Antibody substitutions against the FF domain of ZK1098.1

One target lysine sits within reach of both chains of the starting antibody, making a salt bridge with VH and a hydrogen bond with VL. It belongs to the FF domain of the Caenorhabditis elegans WW domain-containing protein ZK1098.1. All structures and binding changes here are computed predictions, unchecked by experiment.

Target: RDKEKKEEDRKRDIAAFSHVLQSMEQITYKTTWAQAQRILYENPQFAERKDLHFMDKEDALTVFEDHIKQ

Starting antibody Fv: VH: EVQLVESGGGLVQPGGSLRLSCAASGFTIGRFLMNWVRQAPGKGLEWVGEIDPIDNGGTTHYAESVKGRFTISRDDSKNSLYLQMNSLKTEDTAVYYCARFPLHVGAGASEDYLESPWGQGTTVTVSS VL: DIVMTQTPLSLSVTPGQPASISCKSSQSILSWFGYSALNWVLQKPGQSPQRLIYEVSNRDSGVPDRFSGSGSGTDFTLKISRVEAEDVGVYYCMQLGSLTTFGQGTKLEIK

A model of the two together, with the target as the first chain:
Amino acid sequence: RDKEKKEEDRKRDIAAFSHVLQSMEQITYKTTWAQAQRILYENPQFAERKDLHFMDKEDALTVFEDHIKQ
Amino acid sequence: EVQLVESGGGLVQPGGSLRLSCAASGFTIGRFLMNWVRQAPGKGLEWVGEIDPIDNGGTTHYAESVKGRFTISRDDSKNSLYLQMNSLKTEDTAVYYCARFPLHVGAGASEDYLESPWGQGTTVTVSS
Amino acid sequence: DIVMTQTPLSLSVTPGQPASISCKSSQSILSWFGYSALNWVLQKPGQSPQRLIYEVSNRDSGVPDRFSGSGSGTDFTLKISRVEAEDVGVYYCMQLGSLTTFGQGTKLEIK
Repeated sequence: RDKEKKEEDRKRDIAAFSHVLQSMEQITYKTTWAQAQRILYENPQFAERKDLHFMDKEDALTVFEDHIKQ
Repeated sequence: EVQLVESGGGLVQPGGSLRLSCAASGFTIGRFLMNWVRQAPGKGLEWVGEIDPIDNGGTTHYAESVKGRFTISRDDSKNSLYLQMNSLKTEDTAVYYCARFPLHVGAGASEDYLESPWGQGTTVTVSS
Repeated sequence: DIVMTQTPLSLSVTPGQPASISCKSSQSILSWFGYSALNWVLQKPGQSPQRLIYEVSNRDSGVPDRFSGSGSGTDFTLKISRVEAEDVGVYYCMQLGSLTTFGQGTKLEIK
């Protein structure tokens, strides 16, 4: 039950972060993870996404890597 | 000057419904994550729920104690936040506040989104 | 949900003396890029709550420098170096992680 709720939250966070990255023109195939973190850190729209700030770091990295492959 | 003003509180019987409003001025409420918080008489603060900014899909989240009974919504044309409360219980008796809780402060963050206003509160009494 | 536990729940302090309030979270509230969304909120008698400290240690505008916040991970502290009469009220820690939760509150009174 708690494990199932955590997995639903995880999937929701992954989809949400992917959507945020797709909306950001500054993030390109040339962008490093460190650069993306700085861009996100300074983005006022990202500042309101607390679910994304506390999502699993490995999930966030995976979403980023998948995003820049396109 | 940012400001939040709640209204719509009152006396209601258990099982009843009530709709609270929160009018925002000095900022565009749809750009920020907005919260409802309540405080039962003589008790501490309890988070009720939140609604994400428009740009983040406007998703809502609720405390377990109100999930399925309360609904948060926003009317951007009126710059207002709402709390629809259904199936009210005596334990829902409280002062209800709307508030903005800025989550992140990065270098160079504008003073505008650092502001954390609370309204004055509106009282809901659920009693037979 | 992340549980925030405050100690003590009540303080009675002689004016001019220091006060210290502890807040502990049931799990780490550190974000993946290195900050903790831990705020301190004061509710003075008859008033709405107001934020004092954001992100552990940053004072809001107009908050006197006798207020200071510190901590990391799961352990956080609010200190008042010299308590004054206007400091009376209930102090809450709050965390803004995946859901928002408050501590139980600490009532500060003047002896």

Numbering is sequential along each chain. Antibody residues are marked VH or VL, and unmarked residues belong to the target.

1. Problem: In CDR-H3, the backbone of VH Val105 hydrogen-bonds to the target's Tyr41. What does phenylalanine in its place do? Solution: The substitution is predicted to be very harmful. The complex cannot be modelled reliably, so no contacts explain why.

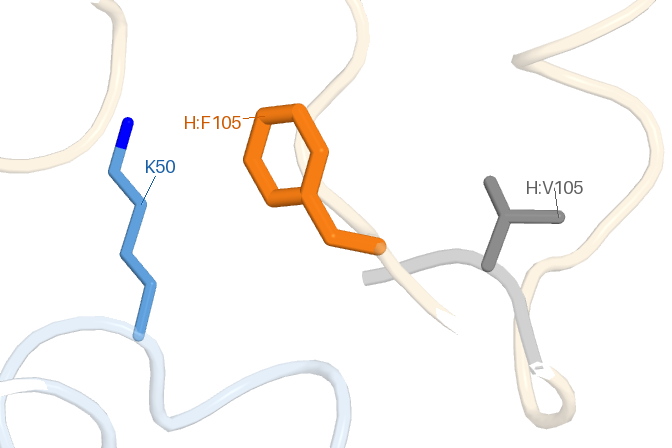
Phenylalanine in place of VH Val105, with the old side chain gray, the new one orange and target Lys50 blue. Each close-up shows one of several predicted models, with close polar atoms joined by dashes; the text follows the consensus of the predictions, so the two can differ.

2. Problem: What about tyrosine in place of VH Val105, the same partner of Tyr41? Solution: The prediction is that it is probably harmful. The tyrosine only grazes Tyr41, which gains contacts with VH Ala107, while VH Leu33 loses Glu48 and Lys50. Both mutants suggest that an aromatic ring fits poorly here.

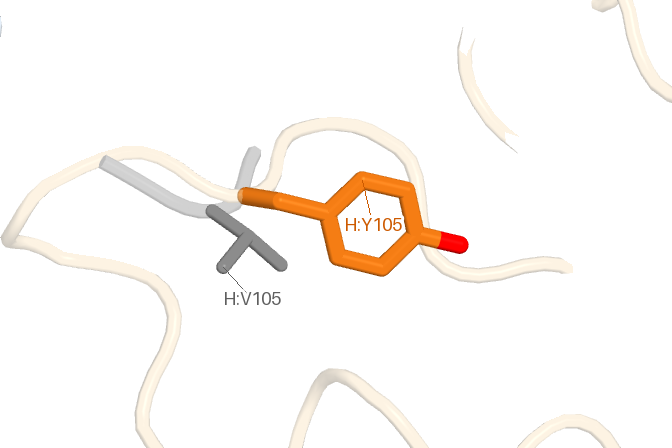
Tyrosine in place of VH Val105.

3. Problem: VH Leu103 lies against Lys50, His53 and Phe54, VH Ala107 brushes Glu42, and VL Gly97 skims Lys50 and Phe54. How do aspartate, tyrosine and glutamate fare in their respective places? Solution: Together they are predicted to be very harmful. No dependable structure emerges, and no single substitution can be blamed.

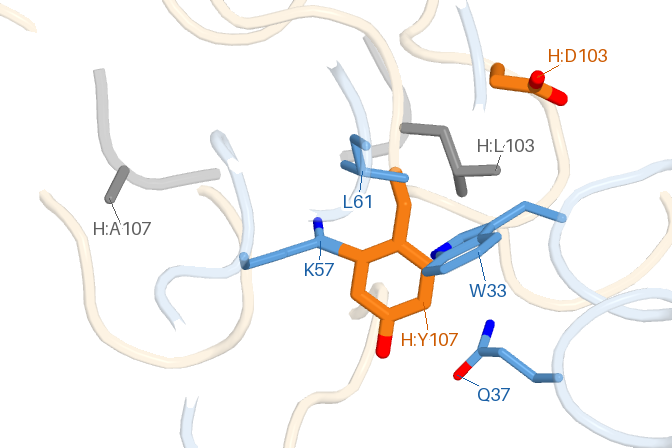
Aspartate and tyrosine in place of VH Leu103 and VH Ala107, with the old binder overlaid on the new pose and target Trp33, Gln37, Lys57 and Leu61.

4. Problem: VH Glu50 forms the salt bridge to Lys50, VH Pro53 rests on Glu48, and VL Gly97 skims Lys50 and Phe54. What follows from tryptophan, histidine and isoleucine in their places? Solution: The set is predicted to be harmless, without benefit. Tryptophan lies against Lys50, histidine hydrogen-bonds to the Glu48 backbone, and isoleucine meets Phe54. These gains may offset the lost salt bridge.

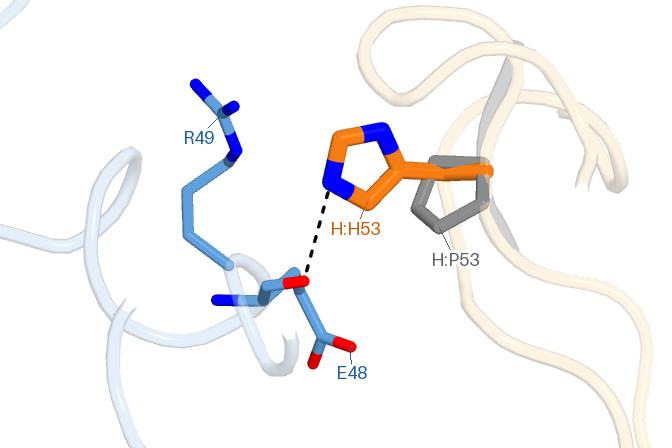
Histidine in place of VH Pro53, with the old binder overlaid on the new pose and target Glu48 and Arg49.

5. Problem: VH Tyr113, in CDR-H3, leans on Pro44. How does methionine do in its place? Solution: Predicted to be helpful, this mutant replaces the start as the working design. Methionine keeps the Pro44 contact, while VH His104 loses Ala47. A flexible side chain may fit the proline ring better, though the contacts show no clear cause.

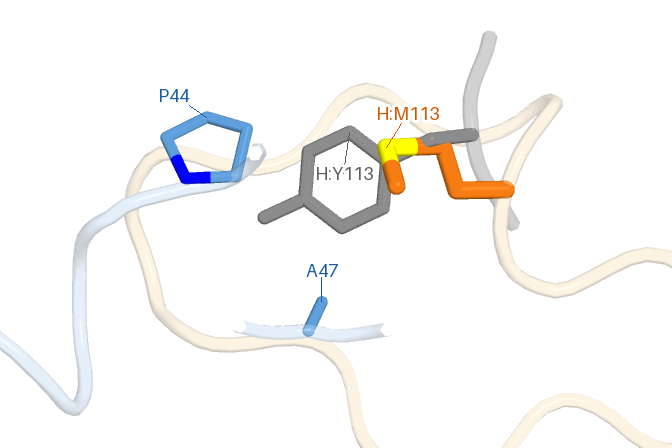
Methionine in place of VH Tyr113, with target Pro44 and Ala47.

6. Problem: VH Leu103 now touches Lys50 and His53, VL Leu30 grazes Phe54, and VL Phe33 covers Gln37, Leu40, Tyr41, Phe46 and His53. What if serine, isoleucine and valine take their places? Solution: The predicted effect is neutral. Serine keeps Lys50 and hydrogen-bonds to the Ala47 backbone, isoleucine still grazes Phe54, and valine retains only Tyr41 and Phe46. The new bond may compensate for reduced packing.

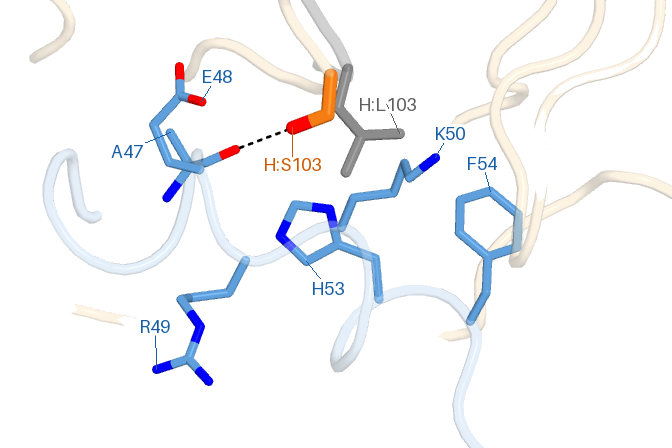
Serine in place of VH Leu103, with target Ala47, Lys50, His53 and Phe54.

7. Problem: VH Leu103 touches Lys50 and His53, VL Tyr35 hydrogen-bonds to His53, and VL Ala37 sits against Phe54. What comes of phenylalanine, asparagine and isoleucine in their places? Solution: This combination is predicted to be severely harmful. Without a trustworthy model of the complex, the cause stays open.

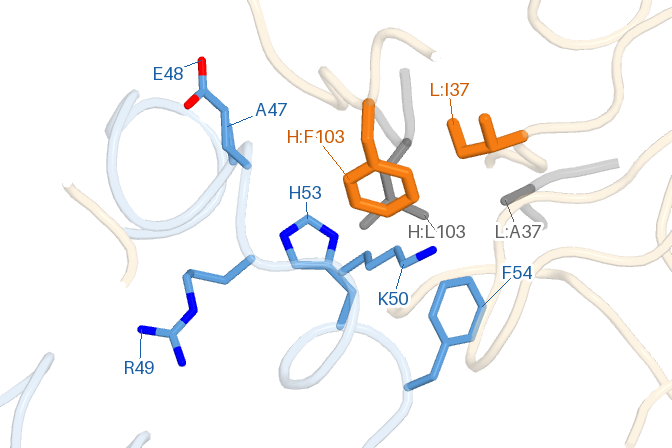
Phenylalanine and isoleucine in place of VH Leu103 and VL Ala37, with target Lys50, His53 and Phe54.

8. Problem: VL Leu99, in CDR-L3, scarcely reaches Lys50. What does tryptophan in its place do? Solution: It is predicted to be harmful. Its backbone hydrogen-bonds to Lys50, but VH Phe32 and VH Leu33 lose contacts with Glu48, and the latter also with Lys50. The bulky ring may shift how the target sits between the chains.

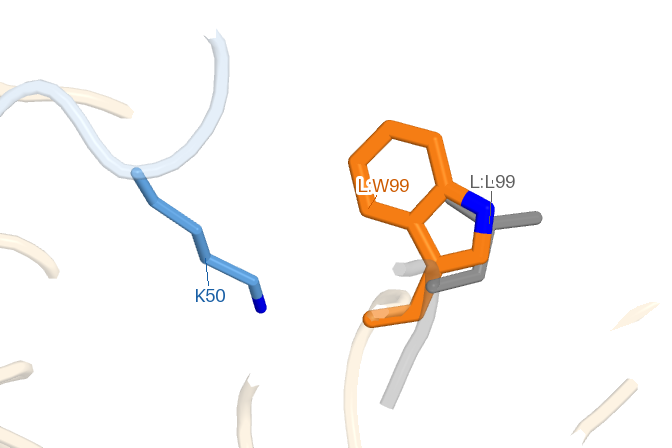
Tryptophan in place of VL Leu99, with target Lys50.

9. Problem: VH Gly106 lightly touches Tyr41 and Glu42, VL Gly97 skims Phe54, and VL Leu99 brushes Lys50. How do proline, alanine and serine fare in their places? Solution: The trio is predicted to be helpful and enters the working design. Proline nestles against Glu42, Asn43 and Pro44, alanine meets Phe54, and serine makes no lasting contact. Replacing glycines may add packing and stiffen the loops, but the credit cannot be divided.

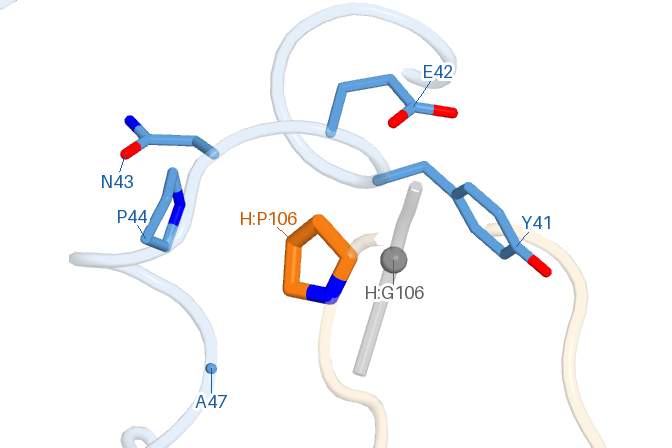
Proline in place of VH Gly106, with target Tyr41, Glu42, Asn43 and Pro44.

10. Problem: VH Leu103 still touches Lys50 and His53. What happens with valine in its place? Solution: Valine is predicted to be very helpful and is carried forward. It contacts only Lys50, while VH Pro106 gains Ala47, the VH Ala107 backbone hydrogen-bonds to Glu42, and VL Ser31 reaches His53. Although other contacts are lost, the surrounding loops may settle more favorably.

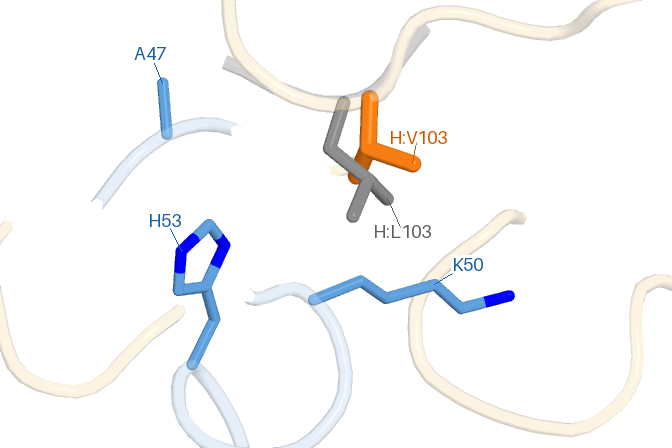
Valine in place of VH Leu103, with target Ala47, Lys50 and His53.

11. Problem: What about tyrosine in place of VH Val103, which rests on Lys50? Solution: It is predicted to be harmless but no better, so valine stays. Tyrosine touches Glu48, Lys50 and His53 and hydrogen-bonds to the Glu48 backbone, while VL Trp32 loses His53. The trade seems even, so small size alone cannot explain valine's advantage over leucine.

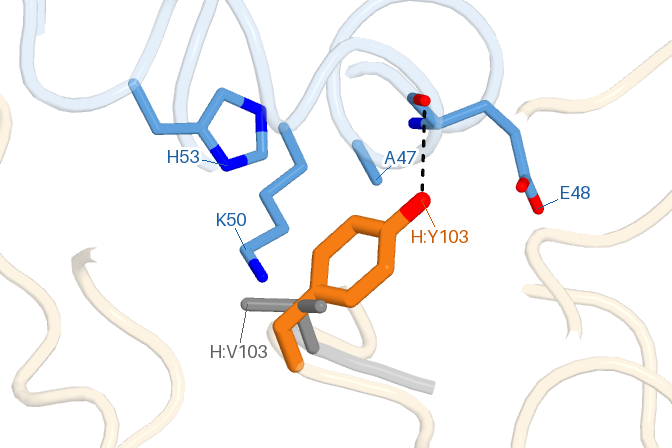
Tyrosine in place of VH Val103, with target Glu48, Lys50 and His53.

12. Problem: VL Tyr35, in CDR-L1, lies against Tyr41, His53 and Phe54 and hydrogen-bonds to His53. What does serine in its place do? Solution: This substitution is predicted to be very harmful. Serine merely brushes Tyr41. It is probably too short to supply either the ring packing or the hydrogen bond.

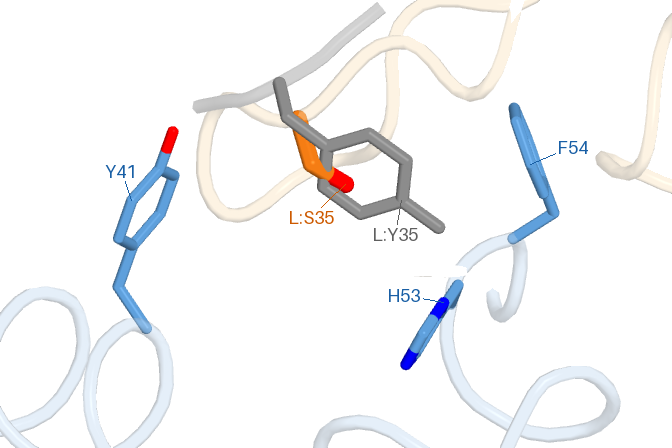
Serine in place of VL Tyr35, with target Tyr41, His53 and Phe54.

13. Problem: VH Arg31 grazes Glu48, and VL Ile29 grazes Phe54. VL Trp32 contacts Phe17, Trp33, Gln37, Leu40, Phe46, His53, Met55, Lys57 and Ala60, and hydrogen-bonds to the Leu52 and His53 backbones. What if aspartate, leucine and glutamine take their respective places? Solution: A very harmful effect is predicted. Aspartate and leucine remain marginal. Glutamine keeps both bonds but packs against only His53 and Lys57, so lost hydrophobic contact is a likely cause.

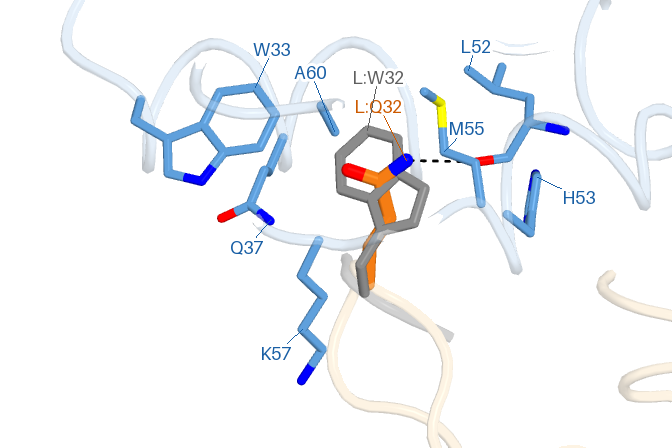
Glutamine in place of VL Trp32, with target Trp33, Leu52, His53 and Lys57.

14. Problem: The VH Ala107 backbone hydrogen-bonds to Glu42. How does asparagine do in its place? Solution: It is predicted to be neutral and is not kept. Asparagine adds packing and another hydrogen bond with Glu42, while VL Ser98 loses its backbone bond to Lys50, perhaps cancelling the gain.

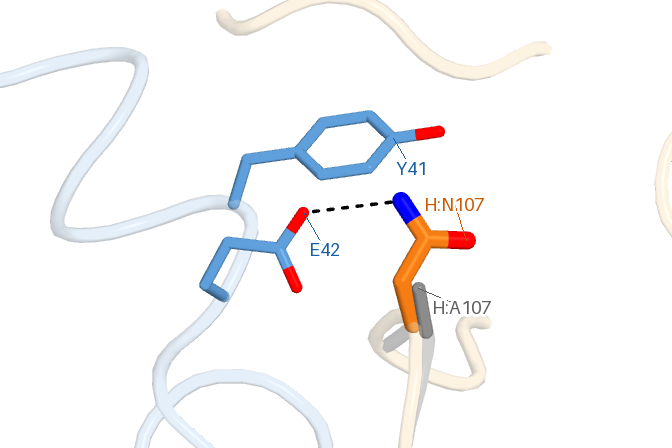
Asparagine in place of VH Ala107, with target Tyr41 and Glu42.

15. Problem: VH Leu33 skims Lys50, VL Trp32 fills the pocket lined by Trp33 and Met55, and VL Gly34 brushes Tyr41. What follows from tryptophan, leucine and valine in their places? Solution: Jointly they are predicted to be very harmful. The new VH tryptophan engages Glu48, Lys50 and Asp51, valine makes no stable contact, and leucine packs against just His53 and Lys57. Leucine may be too small for the pocket, although its effect is not isolated.

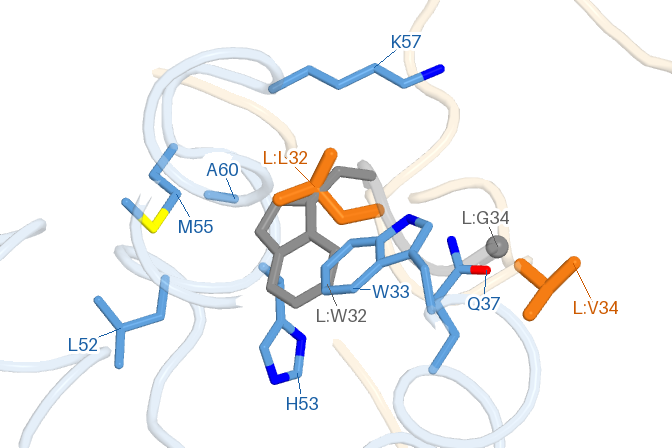
Leucine and valine in place of VL Trp32 and VL Gly34, with target Trp33, His53, Met55 and Lys57.

16. Problem: VH Val103 rests on Lys50, VH Glu115 has no consistent target contact, and VL Trp32 fills its pocket. How do leucine, methionine and glutamine fare in their places? Solution: The set is predicted to be harmful. Leucine touches Lys50, His53 and Phe54, methionine stays unengaged, and glutamine again gives up most pocket contacts. Losing valine and tryptophan probably both matter, but the contacts do not explain why the harm is milder than in mutant 13.

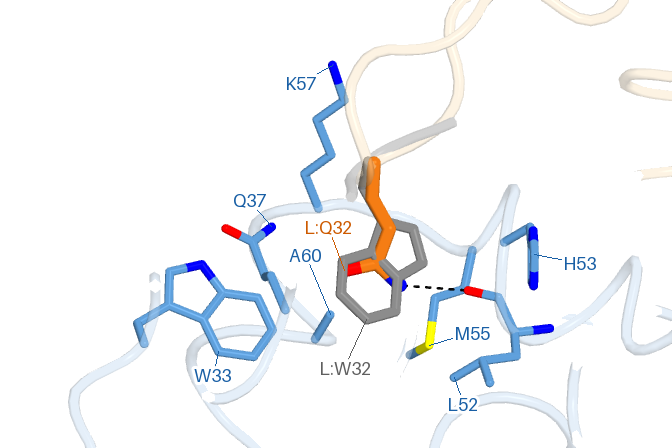
Glutamine in place of VL Trp32, with target Trp33, Gln37, His53 and Lys57.

The best design overall is mutant 10, predicted to bind far better than the start. It carries VH Val103, VH Pro106, VH Met113, VL Ala97 and VL Ser99.

Final design: VH: EVQLVESGGGLVQPGGSLRLSCAASGFTIGRFLMNWVRQAPGKGLEWVGEIDPIDNGGTTHYAESVKGRFTISRDDSKNSLYLQMNSLKTEDTAVYYCARFPVHVPAGASEDMLESPWGQGTTVTVSS VL: DIVMTQTPLSLSVTPGQPASISCKSSQSILSWFGYSALNWVLQKPGQSPQRLIYEVSNRDSGVPDRFSGSGSGTDFTLKISRVEAEDVGVYYCMQLASSTTFGQGTKLEIK

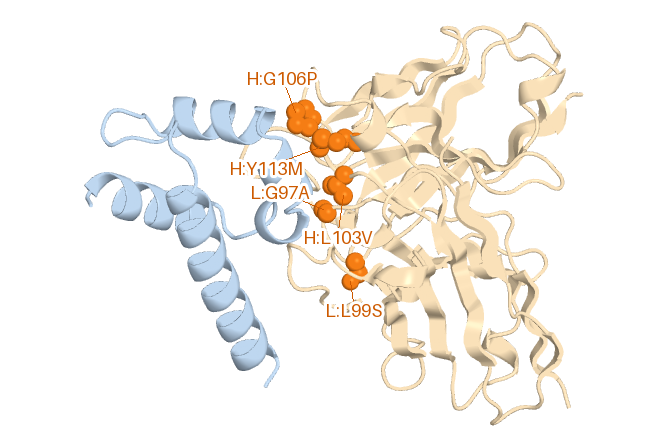
The final complex, with the target pale blue, the binder pale orange and side chains that differ from the start as orange spheres.

Against this target, the predictions favor two aromatic anchors in CDR-L1. VL Trp32 fills the largely hydrophobic pocket, and VL Tyr35 lies among Tyr41, His53 and Phe54 while hydrogen-bonding to His53. The case for the tyrosine rests on a single substitution, and that for the tryptophan on combined ones.

In CDR-H3, they favor valine or tyrosine over leucine at VH 103 beside Lys50, valine at VH 105, and methionine at VH 113 against Pro44. VH Pro106, VL Ala97 and VL Ser99 are favored as a group. Lys50 is held by VH Glu50 and the CDR-L3 backbone, though the salt bridge appears replaceable when other contacts are added.

The changes to avoid are aromatic rings at VH 105, tryptophan at VL 99, and smaller side chains at either anchor. An extra hydrogen bond is not enough to expect tighter binding, since a local gain often comes with a loss elsewhere.